# Refining a nanobody against a MarR family regulator

The target is a MarR family transcriptional regulator from Mammaliicoccus.

Target sequence: MESVSVPIRNIVELVVTTKKSKDYVANIKSQFALSFEEIYILVYIYRGEKDCYNVKDIIKQSKFKPYYISKAVQNLKEKGLISKKRNDQDERTVAIQVSKIQHKKIKKLLMEIEAEIL

Starting nanobody, numbered sequentially rather than by an antibody scheme: QVQLQESGGGLVQPGGSLTLSCAASGYRDSIFKMGWFRQAPGKENEGVAAILFFIGRTTYADSVKGRFTISRDNAKDTVYLRMNSLKPEDTAIYYCASEAVNDDDYEDTIYWGQGTQVTVSS

Predicted structure:
């Protein structure tokens, strides 16, 4: 995922930028009941445009602890935004399946968040 | 194709309450959002309230905040609009609307109910 560069050149910029970001995350949690890990996964899927994702790759790229990503995946599955796929031959490999309908729902949800929070 | 059936309209005195319901059926589509629009005589349609189906987030027009509550039955594709502290200016035909994505061709479609009259008058 290609990131937007935001320069933080001193301690004041660090504090201001971090506080603003935390406020946005708190507002999304309050208004949409989505954790930052859930939003991260939704953005990862939105930008990736694939039908299937390995949770292991998401954990590696995000550098979040595996528990938090696994919990976020389960919560998104319960919301119907993604599906889980079990690997019969490798119980440690969990895949996310995303149908065309689910991709559309994810895009619409992210657009709603942008309109209401940003 | 989604079909929407409203009920619960009627005549009520100012300050009174009504609850509208809207049941969705015909499940070839995935419902993303449901809500209510209203049209008063000589006015354009205005959005009243909406609920996102997957996460339960609700939104309201400024004119109804604090007085109206939209909710969803967890067991069915039914939404309710509880209208409290009704005013004469709430008089309108209330239309249920559903924004859905067709499972076959992935087209976004807004489905509309037939409307139910709400009249707030002494």
């Amino acid at each position: 995922m290609e990131s937007v560069s935001v320069p933080i050149r001193n301690i004041v910029e660090l504090v201001v930028t971090t506080k603003k970001s935390k406020d946005y995350v708190a507002n999304i949690k309050s208004q949409f009941a989505l954790s930052f890990e859930e939003i991260y996964i939704l953005v990862y899927i939105y930008r990736g445009e694939k039908d299937c994702y390995n949770v292991k790759d998401i954990i590696k790229q995000s550098k979040f602890k595996p528990y938090y990503i696994s919990k976020a995946v389960q919560n998104l599955k319960e919301k119907g935004l993604i599906s889980k796929k079990r690997n019969d031959q490798d119980e440690r490999t969990v895949a996310i399946q995303v149908s065309k309908i689910q991709h559309k729902k994810i895009k619409k949800l992210l657009m709603e968040i942008e309109a209401e929070i940003l | 194709q989604v079909q929407l059936q409203e009920s619960g309209g009627g005549l009520v005195q100012p300050g009174g309450s009504l609850t509208l319901s809207c049941a969705a059926s015909g499940y070839r589509d995935s419902i993303f959002k449901m809500g209510w629009f209203r049209q008063a005589p000589g006015k354009e349609n205005e959005g009243v309230a909406a609920i996102l189906f997957f996460i339960g987030r609700t939104t309201y027009a400024d004119s109804v905040k604090g007085r109206f509550t939209i909710s969803r039955d967890n067991a069915k594709d039914t939404v309710y609009l509880r209208m409290n502290s009704l005013k004469p200016e709430d008089t309108a035909i209330y239309y249920c609307a559903s924004e859905a994505v067709n499972d076959d061709d992935y087209e976004d479609t807004i489905y509309w109910g037939q409307g139910t009259q709400v009249t707030v008058s002494s």

All structures and binding effects here are computed, not measured, and may be mistaken.

## Round 1: Lys33Arg

Would you keep the nanobody's Lys33Arg change or drop it? Keep it; predicted binding improves, and this becomes the parent, the design that further changes build on. In CDR1, Arg33 preserves lysine's salt bridge to target Glu112, which binder Arg57 now also reaches. Arginine's broader charged group may suit this acidic spot better.

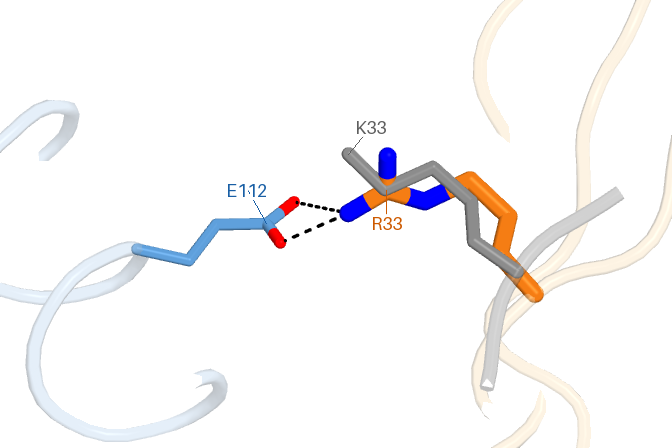
Lys33Arg beside target Glu112, with the old side chain gray, the new one orange and the target blue. In every panel, a dashed line is a polar contact in that particular model; the discussion ignores those that don't recur across predictions.

## Round 2: Phe32Met + Phe54Asn + Ile55Tyr

Does Phe32Met + Phe54Asn + Ile55Tyr make the nanobody bind better? No, it is predicted to bind worse, so the parent stays. In the parent, CDR1's Phe32 rests against target Lys105, Lys108 and Leu109, while CDR2's Phe54 and Ile55 together cover target Phe32, Lys79 and Lys105. The variant cannot be placed reliably. Disturbed hydrophobic packing is plausible, but no single change can be blamed.

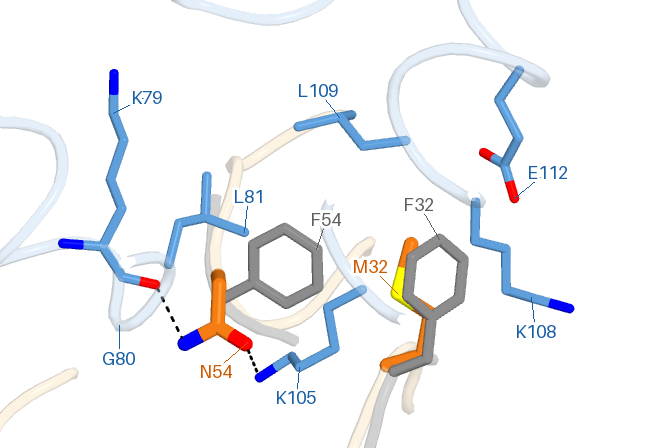
Phe32Met and Phe54Asn among target residues including Lys79, Leu81, Lys105, Lys108 and Leu109.

## Round 3: Glu99Pro

Would Glu99Pro disrupt binding? Yes, modelled binding weakens, and the change is dropped. CDR3's Glu99 lies against target Lys108 and forms a salt bridge with it. Proline holds no lasting contact, and binder Arg57 loses its hydrogen bond to the target's Gln31 backbone. Both the missing charge and proline's rigidity may matter.

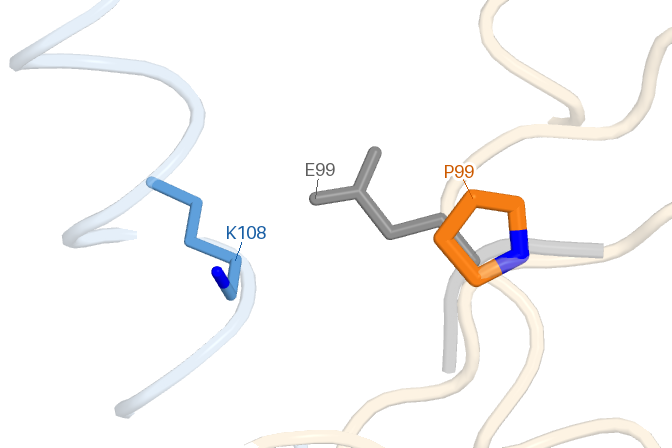
Glu99Pro beside target Lys108.

## Round 4: Asp104Thr

What happens when the binder carries Asp104Thr? Predicted binding stays about level, and the parent is retained. This CDR3 aspartate only grazes target Lys104, and threonine makes no persistent contact, so little seems to be at stake.

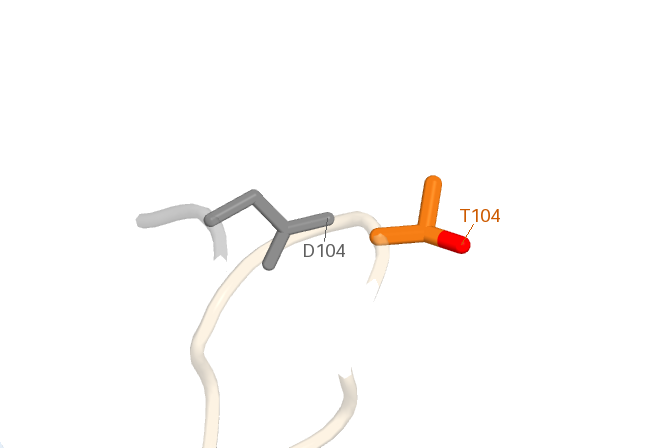
Asp104Thr, with the old binder overlaid on the new pose.

## Round 5: Asp29Asn + Phe32Tyr + Arg33Asn

How does Asp29Asn + Phe32Tyr + Arg33Asn stack up against the parent? Far behind on predicted binding, so it is discarded. In the parent's CDR1, the Asp29 backbone hydrogen-bonds to target Lys105, Phe32 supplies packing, and Arg33 pairs with target Glu112. No dependable pose emerges for the variant. Removing that charge pair or adding a hydroxyl to the packed ring could hurt, but the effects cannot be separated.

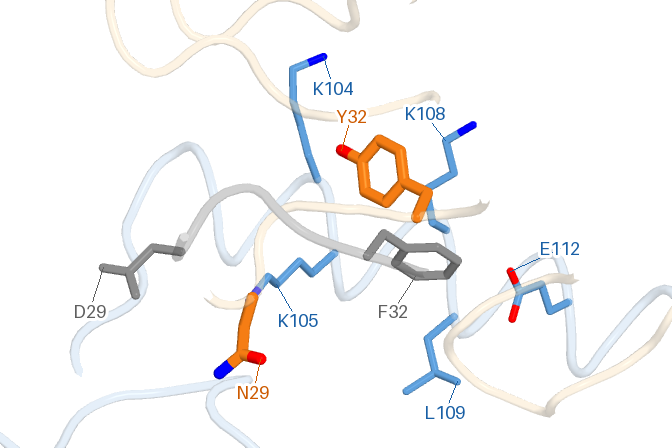
Phe32Tyr and Asp29Asn with target Lys104, Lys105, Lys108, Leu109 and Glu112.

## Round 6: Asp29Glu + Arg57Tyr + Asp108Pro

Is binding better after Asp29Glu + Arg57Tyr + Asp108Pro? No, it is computed to be far worse, and the parent stands. Beforehand, Asp29 bonds to target Lys105, CDR2's Arg57 forms salt bridges with target Glu112 and Glu116, and CDR3's Asp108 pairs with target Lys108. The variant's placement is uncertain, perhaps because two loops lose complementary charges at once.

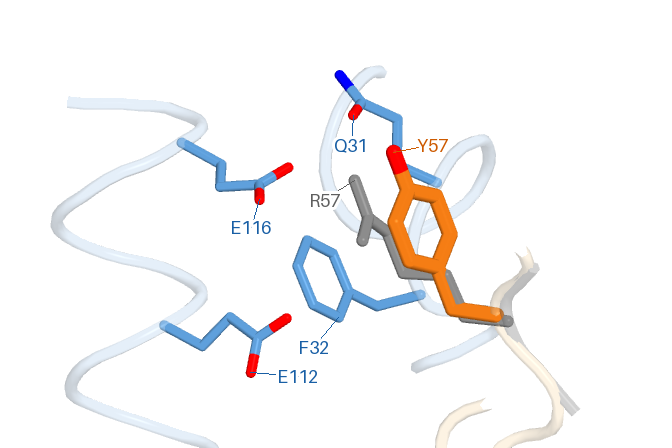
Arg57Tyr overlaid on the earlier pose, with target Gln31, Phe32, Glu112 and Glu116.

## Round 7: Phe32Ile

Would you keep Phe32Ile or drop it? Drop it; predicted binding suffers. Isoleucine still meets target Lys105 and Lys108 but misses Leu109. Binder Phe54 and Asp108 gain contacts, while Asp29, Leu52 and Ile55 lose some. A smaller, branched side chain apparently fills this site less well than the flat ring.

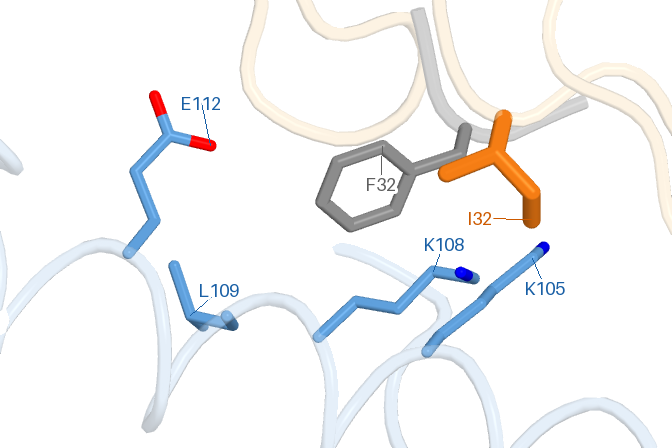
Phe32Ile with target Lys105, Lys108, Leu109 and Glu112.

## Round 8: Asp105Leu

Does Asp105Leu strengthen binding? No, the prediction is about the same, so the parent stays. This CDR3 position trades a salt bridge with target Lys100 for a light touch on Lys104, to which the binder's Asp103 backbone gains a hydrogen bond. The bridge may be dispensable, or its loss offset.

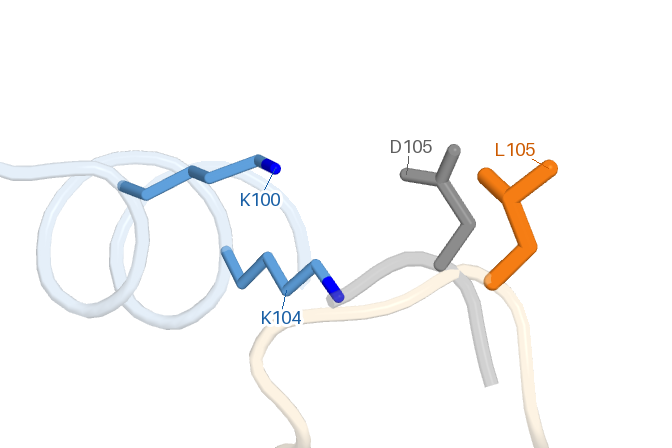
Asp105Leu near target Lys100 and Lys104.

## Round 9: Leu52Ile

Would Leu52Ile disrupt binding? No, it enhances predicted binding and gives a new parent. In CDR2, leucine leans on target Phe32, whereas isoleucine only brushes that residue and Glu112. The binder's own Phe32 now lies against target Glu112, which loses its salt bridge to binder Arg57. Repacking may help, but the contacts do not clearly explain the gain.

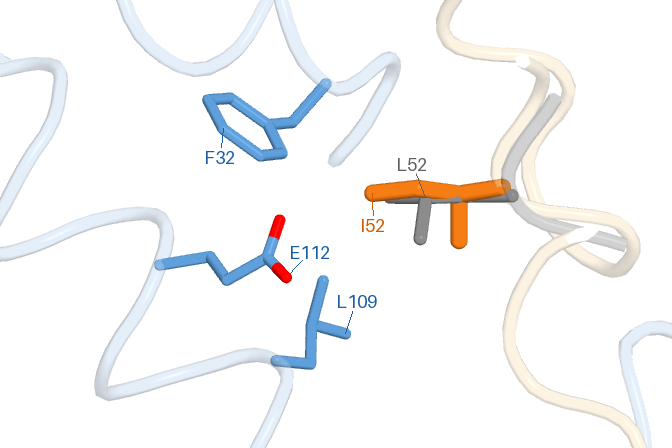
Leu52Ile with target Phe32, Leu109 and Glu112.

## Round 10: Asp29Glu + Asp103Glu + Tyr106Asp

What happens with Asp29Glu + Asp103Glu + Tyr106Asp? Binding is expected to improve, and all three carry forward. Glu29 keeps the backbone bond to target Lys105. In CDR3, Glu103 extends its packing from target Ile101 to Lys100, and Asp106 forms a salt bridge with target Lys104 where tyrosine had no stable partner.

Binder Tyr27 also settles against target Ile101, and backbone bonding to target Lys104 passes from binder Asn102 and Asp104 to Asp105. Extra negative charge plausibly suits this lysine-rich helix, though the credit belongs to the set.

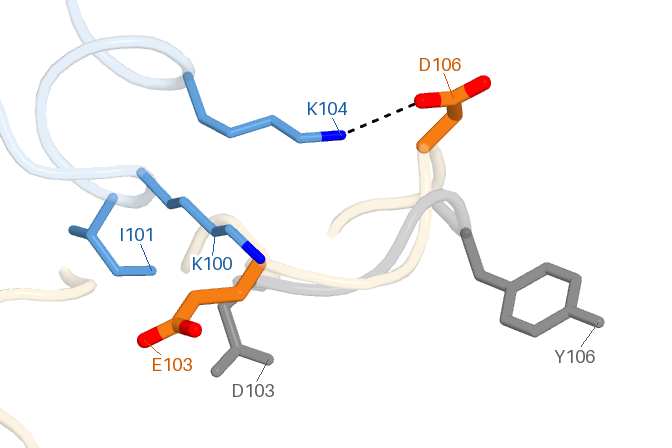
Asp103Glu and Tyr106Asp with target Lys100, Ile101 and Lys104.

## Round 11: Phe54Pro

How does Phe54Pro compare with the parent? Roughly level in modelled binding, and it is not adopted. Proline keeps the contact with target Leu81 but loses Lys105, while binder Ile55 picks up target Leu109. An aromatic ring seems optional here.

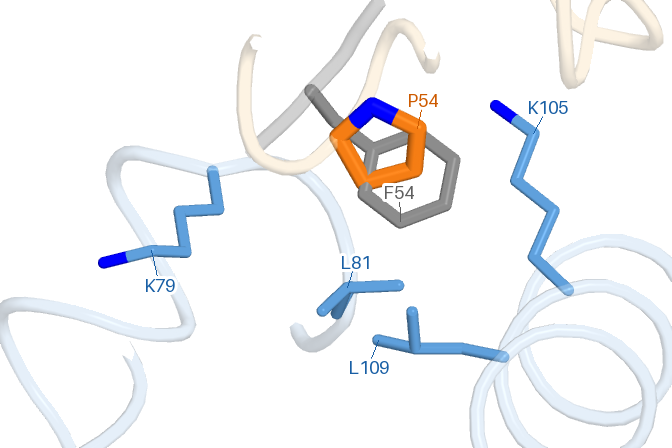
Phe54Pro with target Lys79, Leu81, Lys105 and Leu109.

## Round 12: Tyr27Leu + Phe32Glu + Asn102Tyr

Is binding better after Tyr27Leu + Phe32Glu + Asn102Tyr, or not? It is predicted to be much worse, so the set is dropped. In the parent, Tyr27 rests on target Ile101, Asn102 skims Ile101 and Lys104, and Phe32 nestles among target Lys105, Lys108, Leu109 and Glu112. The variant has no trustworthy pose. A carboxylate beside Leu109 and Glu112 is a likely liability, though not tested alone.

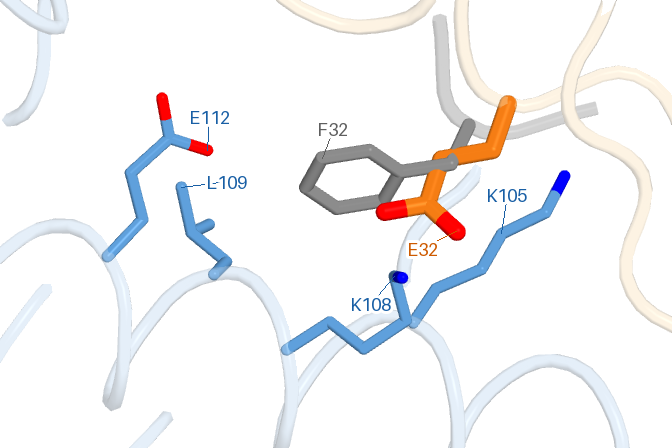
Phe32Glu with target Lys105, Lys108, Leu109 and Glu112.

## Round 13: Phe32Thr

Should Phe32Thr be kept or dropped? Dropped; predicted binding falls sharply. This change alone leaves the nanobody without a reliable placement. Small, polar threonine probably cannot replace the ring's broad contact with target Leu109 and the hydrocarbon stems of Lys105 and Lys108.

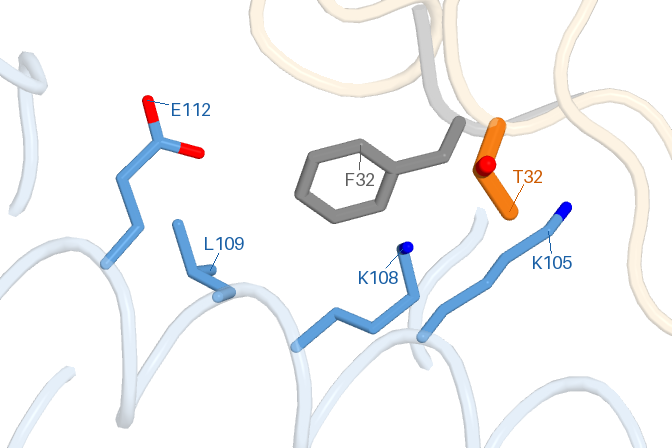
Phe32Thr with target Lys105, Lys108, Leu109 and Glu112.

## Round 14: Arg57Leu

Does Arg57Leu help the nanobody bind? No, computed binding is worse, so arginine stays. Arg57 hydrogen-bonds to the side chain and backbone of target Gln31, lies against Gln31 and Phe32, and pairs with Glu116. Leucine retains only the packing against target Phe32, suggesting that the polar contacts matter.

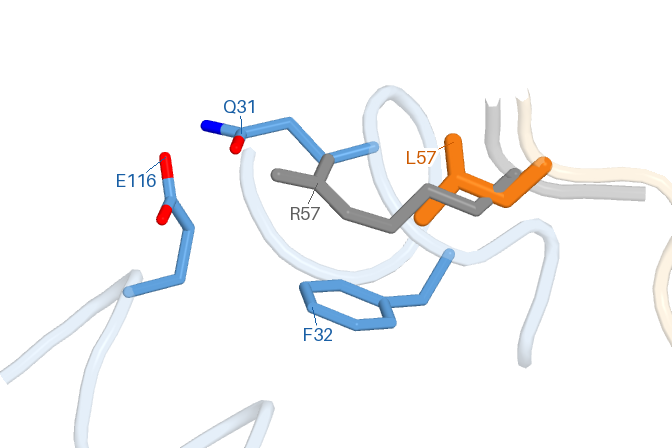
Arg57Leu with target Gln31, Phe32 and Glu116.

## Round 15: Ile31Val

Would Ile31Val disrupt binding? No, predicted binding looks undisturbed, and the parent is unchanged. Either CDR1 residue makes only glancing contact with target Lys105, so trimming a carbon probably matters little.

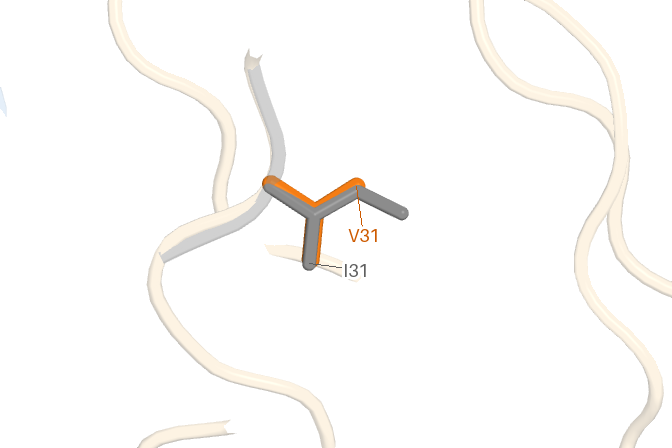
Ile31Val in close-up.

## Round 16: Phe53Thr

What happens when the binder carries Phe53Thr? Modelled binding improves, making this the parent. Neither residue at this CDR2 position holds a contact with the target. Elsewhere, the binder's Ile31 backbone gains a hydrogen bond to target Lys105, and Asp106 adds a salt bridge to target Lys107. The benefit may be indirect, through how the loops sit.

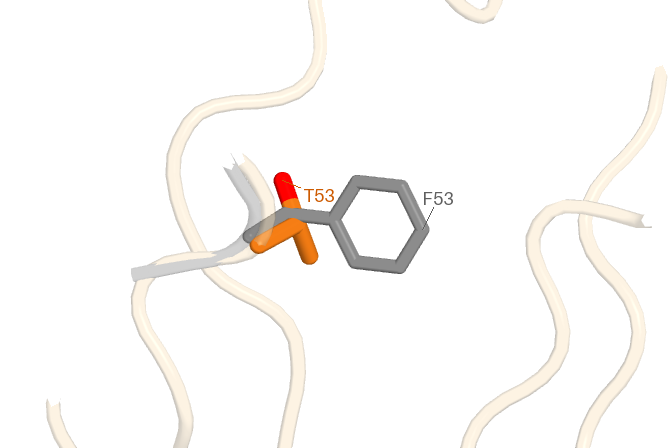
Phe53Thr in close-up.

## Round 17: Asp106Trp

How does Asp106Trp stack up against the parent? About even on predicted binding, so aspartate remains. Tryptophan gives up the salt bridges to target Lys104 and Lys107 and merely grazes Lys104. Backbone bonding to that lysine shifts from binder Asp105 to Asp104. These bridges apparently contribute less than their appearance suggests.

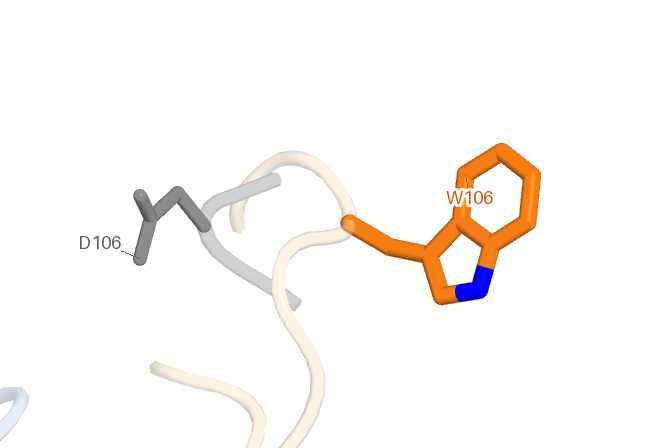
Asp106Trp, with the old binder overlaid on the new pose.

## Round 18: Asp105Asn

Is binding better after Asp105Asn? No, the prediction is essentially unchanged, and the parent stays. Both residues hydrogen-bond to target Lys104 through their backbone, which presumably needs no side-chain charge.

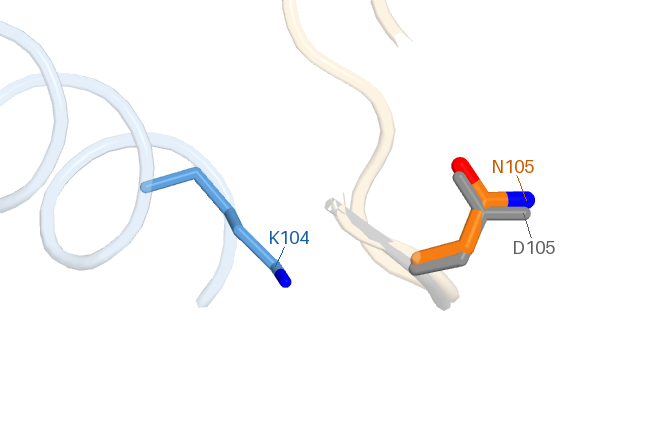
Asp105Asn beside target Lys104.

## The final design

The best design comes from round 16 and carries Asp29Glu + Lys33Arg + Leu52Ile + Phe53Thr + Asp103Glu + Tyr106Asp. Its predicted binding is far better than the starting nanobody's, and its interface is modelled with confidence.

Final sequence: QVQLQESGGGLVQPGGSLTLSCAASGYRESIFRMGWFRQAPGKENEGVAAIITFIGRTTYADSVKGRFTISRDNAKDTVYLRMNSLKPEDTAIYYCASEAVNEDDDEDTIYWGQGTQVTVSS

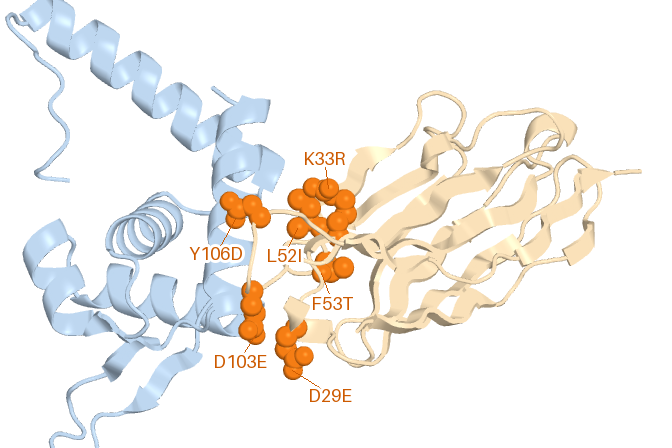
The final complex, with the target pale blue, the binder pale orange and side chains that differ from the start as orange spheres.

## What this target wants from a binder

The predictions favor a hydrophobic center flanked by complementary charges. At binder position 32, phenylalanine fits best among the residues tried, covering target Leu109 and the neighboring lysine stems. Arginine is favored at binder position 33, facing target Glu112, and at 57, facing target Gln31 and Glu116. Glutamate at binder position 99 pairs with target Lys108, as does binder Asp108, whose contribution is never isolated.

Binder Ile52 and Thr53 are also favored, despite little or no direct contact. An acidic CDR3 appears to suit the target's lysines, yet binder positions 104, 105 and 106 each tolerate losing their charge. Position 31 accepts valine, and 54 accepts proline.

The predictions argue against a smaller or polar replacement for binder Phe32, a purely hydrophobic substitute for Arg57, and proline in place of Glu99.